# Side-chain chemistry of a minibinder against a SnoaL-like protein

The site on this SnoaL-like domain-containing protein posed a mixed chemical problem: a binder had to cover phenylalanine, leucine and alanine surfaces while accommodating the charged side chains and exposed backbone around them.

Target sequence: MPDRDIVEAFAKRLENGDFVGAIEQFYMPDAATYENNAAPTVGRDKLADKERGVLAAFKQVTAVRLGSSLIDGDIVASRWKFSFTNAEGVTRTLEEVAWQTWRGNEIIEERFFYDPKQLGR

Starting binder, 69 residues in three helices: SEKAFLEFLDKKAKDVEEKIRSGEIKTIEEAKQMHEEIDKIIFFYIPDNKKAEALSQKIFNRLLNVLNQ

Predicted structure:
């Protein structure tokens, strides 16, 4: 079961814009992450590299947690609003639920759930 | 930057191409599933739907070329 203070530290890291740092500090090396039902990204290093690519492509990425994280045993669920500003200055938002399984104070599995209509397709 | 975005897309396409070459991805349907993630990223980044569709199709044609080798 993760410590509440650690879950709050993770959320604060994202809200401060340090997405790569959050991945490197709070995810297990073999953590798997999913976007809806898509095939997962497996491995902390692969996830961090993917995130570096996102941060390089967008002029700005910000995150705001919507309400408090829900913690039940090893499960943490949080609502997030991410804002992505492209090179032309156009901002799009994505609201999603992050459903996480923790092992101690580290994330081993995470699935984001969201309405894909938010992606513009 | 737009350059960084195109490099990001190229890297994702190359990862799928490697899976096709290794035999992990064998069919058009499997390649189409992998391409759908790339397609969503393109449309999220590029506000002009015609430009987004053209780029998405260009990348899918790359995957088809490797699949047909």

All structures and binding outcomes here came from computation rather than experiment. Each trial made substitutions in the incumbent, the best binder up to that point.

## Trial 1. S1W+A4W

S1W+A4W made predicted affinity fall sharply. Binder S1 had formed backbone hydrogen bonds with target A56 and A57, and binder A4, in helix 1, had rested on target A56. The variant could not be placed reliably. Two indoles may have crowded this close approach, though neither was tested alone.

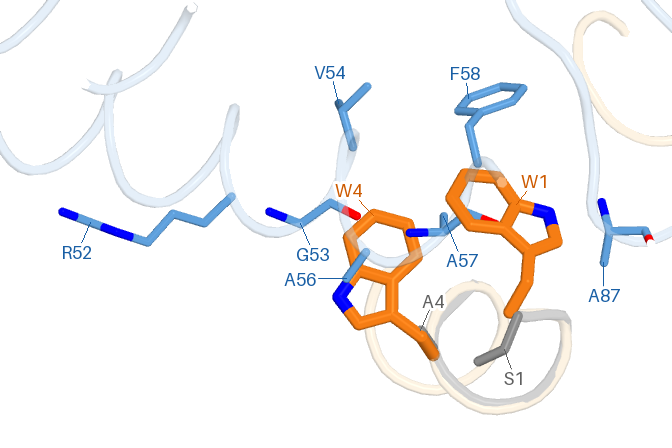
S1W+A4W laid onto the incumbent's pose near target A56 and A57, with old side chains gray, new ones orange and target residues blue. The close-ups each come from a single predicted structure, whose polar contacts are dashed; the description keeps to bonds found in a majority of the models.

## Trial 2. F5V+F8H+K11L

With F5V+F8H+K11L, predicted affinity fell steeply. In helix 1, binder F5 had covered target A57, binder F8 had covered target G53 and V54, and binder K11 had grazed target D49. No dependable pose emerged. Small target residues leave a shallow surface that broad phenyl rings plausibly covered better.

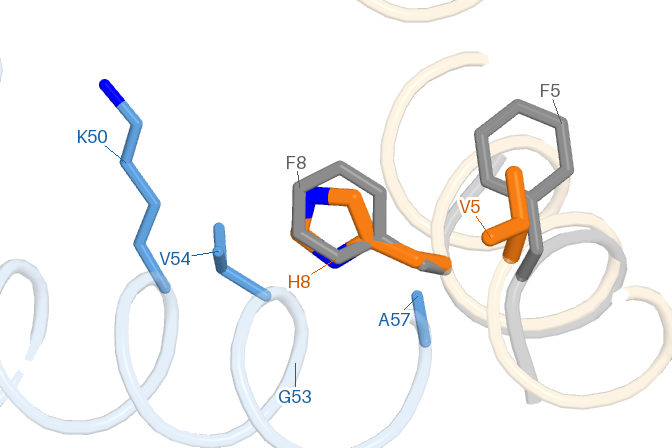
F5V+F8H overlaid on the incumbent's pose beside target G53, V54 and A57.

## Trial 3. F5I

F5I alone caused a large fall in predicted affinity. The binder's ring had lain against target A57, and with isoleucine the binding mode became uncertain. Hydrophobicity was apparently insufficient without phenylalanine's reach or flat face.

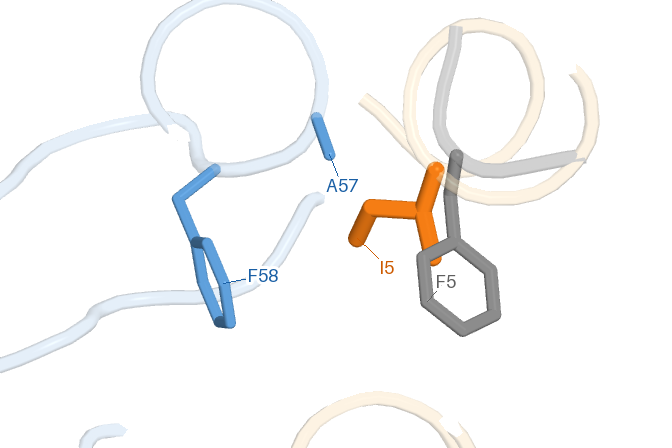
F5I superimposed on the incumbent's pose near target A57 and F58.

## Trial 4. F44I+E53F

F44I+E53F sent predicted affinity far below the incumbent's. Binder F44, in helix 2, had nestled among target F58, F84, R92 and L119, while binder E53, in helix 3, had paired with target R121. Without a trustworthy pose, the effects of reshaping the first side chain and neutralizing the second remained unclear.

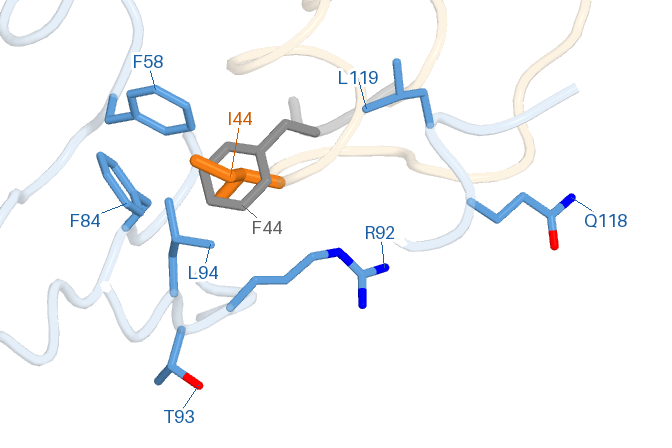
F44I among target F58, F84, R92 and L119.

## Trial 5. F43E

On substituting F43E, predicted affinity fell greatly. Binder F43, in helix 2, had leaned on target R121 and hydrogen-bonded through its backbone to target R92. Glutamate yielded no convincing complex despite these arginines, suggesting that complementary charge could not replace the ring's packing.

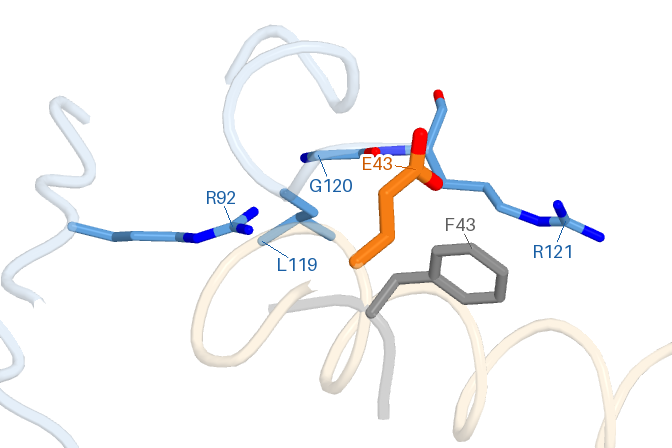
F43E laid onto the incumbent's pose near target R92 and R121.

## Trial 6. F44L

F44L produced a large rise in predicted affinity and became the incumbent. Leucine kept the packing against target F58, F84 and L119, while giving up the contacts with target R92 and the backbone bond to target L119.

Further along helix 2, binder Q33 and M34 engaged target A39, and binder E36 bonded to the backbone of target A38. Binder Y45 lost contact with target A57. The smaller leucine probably let the helix settle against the target loop.

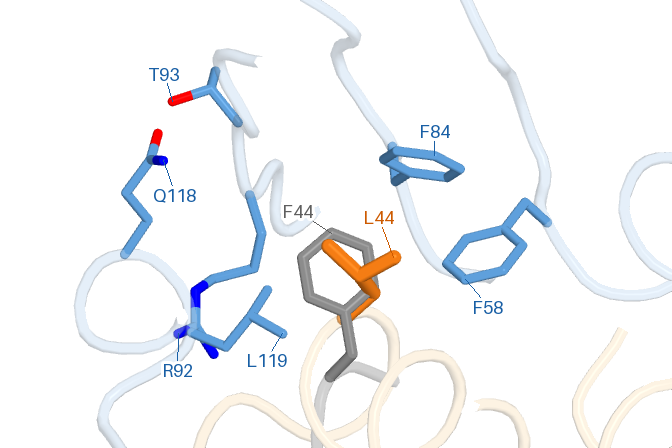
F44L surrounded by target F58, F84, R92 and L119.

## Trial 7. E2V

With E2V, predicted affinity fell. Binder E2, in helix 1, had only brushed target A87, whereas valine met target F19, E51, V54, L55 and F82 in a different pose. Making an exposed position hydrophobic may have encouraged a competing, poorer arrangement.

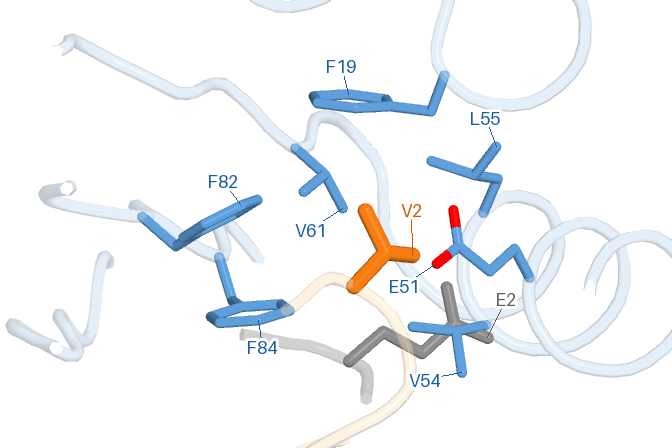
E2V near target F19, V54, L55 and F82, with the old binder laid onto the new pose.

## Trial 8. F43Y

F43Y left predicted affinity essentially unchanged and was not kept. Tyrosine preserved the packing against target L119 and R121 and the backbone bond to target R92, so the added hydroxyl seemed tolerated. Binder E36 lost its hydrogen bond to target A38, and binder E53 its salt bridge to target R121, without evident net cost.

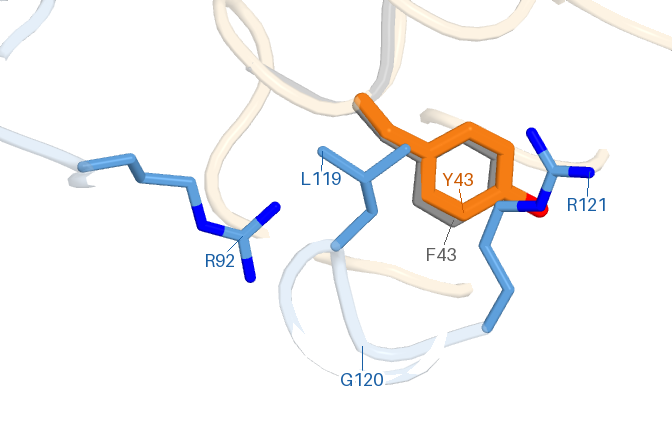
F43Y beside target R92, L119 and R121.

## Trial 9. E36D+K40L+I41N

E36D+K40L+I41N brought a steep fall in predicted affinity. Binder E36 had held target A38, and binder I41 had skimmed target V54 and F58. Binder K40 had formed a salt bridge with target E35 and touched target Y114 and L119.

The pose changed: binder D36 met target F58 and N86, binder L40 met target F84 and L119, and binder N41 reached target L119 and R121. The new leucine may have competed for the patch that binder L44 had occupied, but its effect was not isolated.

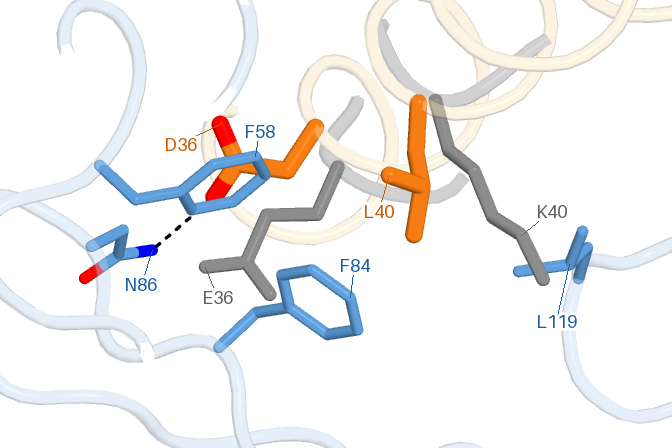
E36D+K40L near target F58, F84, N86 and L119, with the old binder laid onto the new pose.

## Trial 10. E36Q+E37R

After E36Q+E37R, predicted affinity held about level, and the incumbent stayed. Binder Q36 retained both contacts with target A38, suggesting that they needed no charge. Binder E37 had paired with target K50 but sat near the like-charged target E35. Arginine instead paired with that glutamate and bonded to the backbone of target T33 and A39. These attractive contacts did not explain the lack of gain.

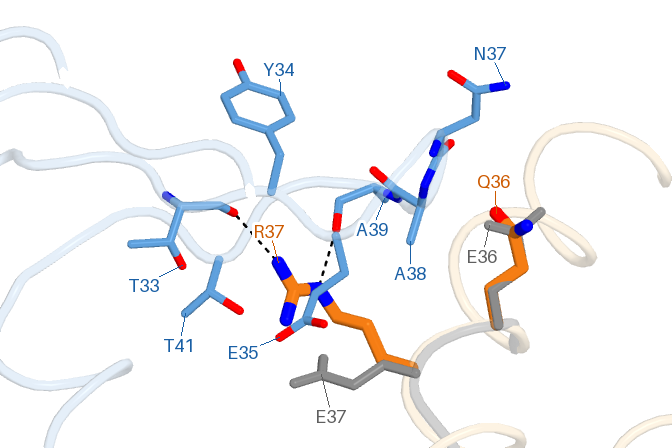
E36Q+E37R alongside target T33, E35, A38 and A39.

## Trial 11. K40I+L44W

K40I+L44W made predicted affinity fall heavily. Isoleucine could not reproduce binder K40's salt bridge to target E35, and tryptophan was possibly too bulky for leucine's place among target F58, F84 and L119. The complex was too uncertain to show which mattered more.

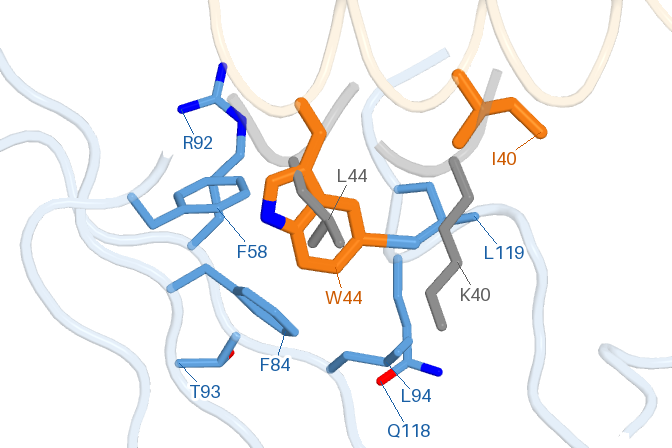
K40I+L44W with target F58, F84, L94 and L119.

## Trial 12. Q33R+E36A+E37N

With Q33R+E36A+E37N, predicted affinity rose, and all three substitutions joined F44L in the incumbent. Binder R33 kept the backbone bond with target A39, while binder A36 still touched target A38 without glutamate's hydrogen bond. Binder N37 exchanged the salt bridge to target K50 for a bond to the backbone of target A39.

Relieving repulsion from target E35 may have helped, although trial 10 had also removed it without benefit. Elsewhere, binder K12 reached target K50 and binder Y45 bonded to target A87, so no single change could take the credit.

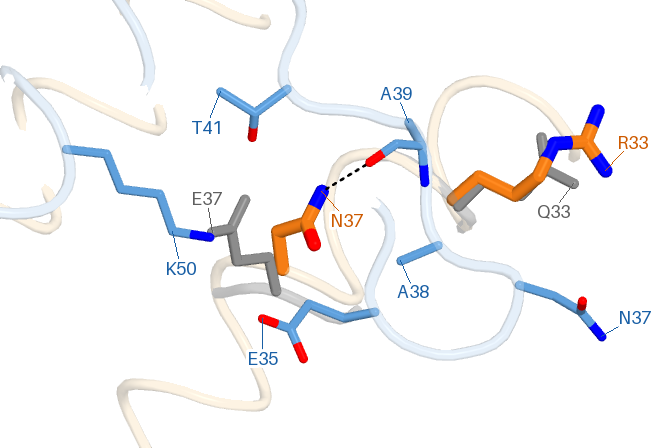
Q33R+E37N near target E35, A38, A39 and K50.

## Trial 13. F43H

F43H led to a sharp fall in predicted affinity. Histidine kept the contacts with target R92, L119 and R121, so these did not explain the result. Further away, binder F8 shifted from target K50 and V54 to target A57, which lost its bond to binder S1. Taken with F43E and F43Y, this suggested a preference for a larger, less polar aromatic ring.

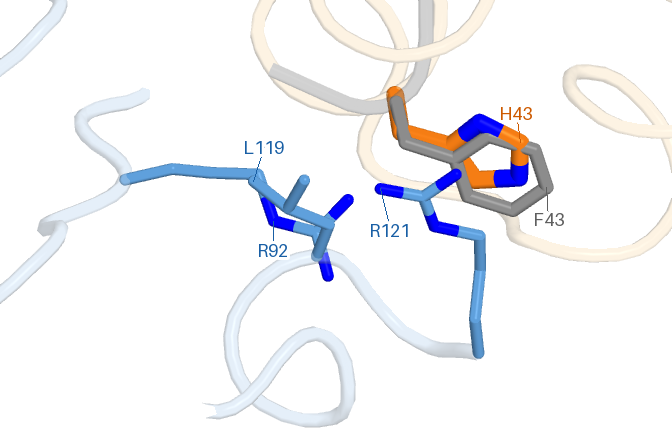
F43H against target R92, L119 and R121.

## Trial 14. K12T+N49Q

K12T+N49Q scarcely moved predicted affinity and was set aside. Binder T12 lost lysine's contact with target K50. In helix 3, binder N49 had hydrogen-bonded to target R92, whereas glutamine only grazed target R92, L119 and G120. Neither original contact appeared essential.

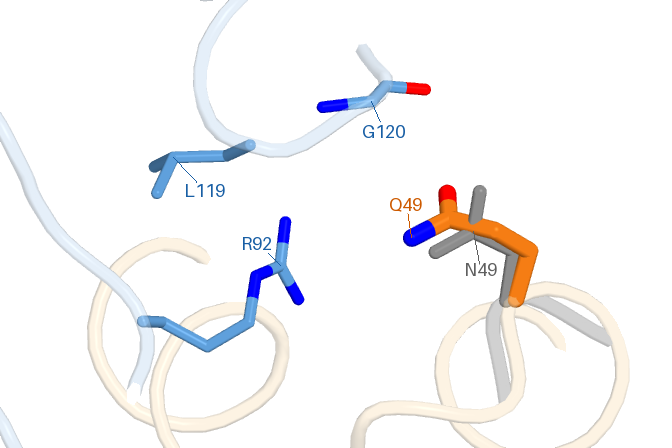
N49Q next to target R92, L119 and G120.

## Trial 15. L44M+P47V

For L44M+P47V, predicted affinity fell a long way. Binder M44 added target R92 and L94 to leucine's partners. In the following loop, binder V47 still touched target V90, but packed against target R92 in place of proline's backbone hydrogen bond. Methionine's flexibility or the loss of proline's rigidity could have outweighed the extra packing.

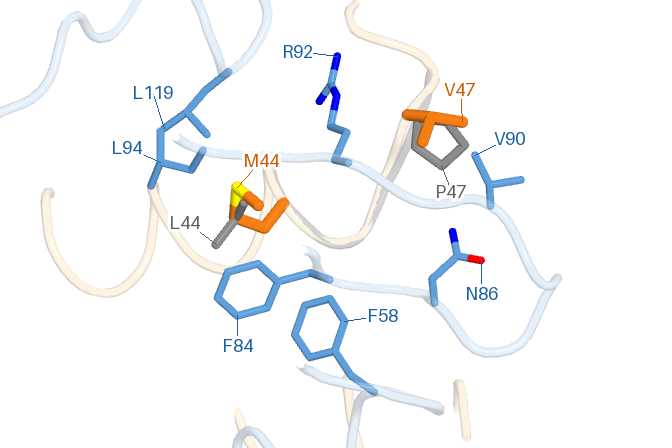
L44M+P47V amid target F58, F84, V90, R92 and L94.

## Trial 16. K12E+M34H

K12E+M34H gave a rise in predicted affinity and was carried forward. Binder K12 had lain against target K50, while glutamate only lightly touched target K46 and K50. Binder H34 rested on target A39, as methionine had. Binder N49 gained a hydrogen bond to target G120, and binder E53 lost its salt bridge to target R121. Reversing the charge near two lysines plausibly improved the electrostatics, but the substitutions were not tested separately.

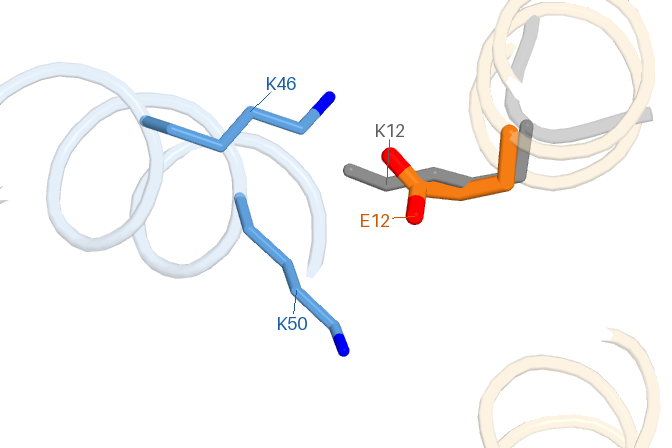
K12E facing target K46 and K50.

## What the predictions favored

The best design carried K12E+Q33R+M34H+E36A+E37N+F44L. Its interface was confidently modelled, and its predicted affinity stood far above the starting binder's.

Final sequence: SEKAFLEFLDKEAKDVEEKIRSGEIKTIEEAKRHHANIDKIIFLYIPDNKKAEALSQKIFNRLLNVLNQ

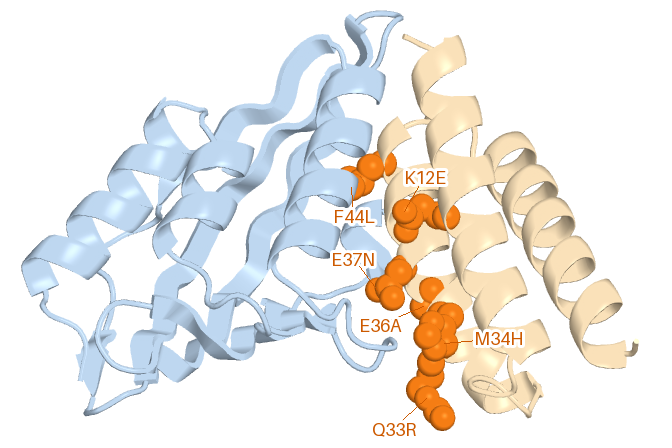
The final complex, with the target pale blue, the binder pale orange and side chains differing from the start as orange spheres.

The predictions favored a hydrophobic center of the right shape. Leucine at binder position 44, against target F58, F84 and L119, gave the only gain traceable to one substitution. Binder position 43 suited phenylalanine or tyrosine beside target R121, and position 5 preferred phenylalanine over target A57. Binder F8 and Y45 extended this aromatic cover, although neither was varied alone.

Around that center, the favored design placed binder E12 and D15 near the target helix's lysines, binder K40 against target E35, and binder D39 against target R121. Binder R33 and N37 hydrogen-bonded to the backbone of target A39.

The predictions argued against valine at binder position 2, isoleucine at 5, and glutamate or histidine at 43. On the less specific evidence of combined substitutions, they also discouraged bulk at positions 1 and 4, hydrophobic replacements for binder K40, isoleucine, methionine or tryptophan at 44, and removing the proline at 47.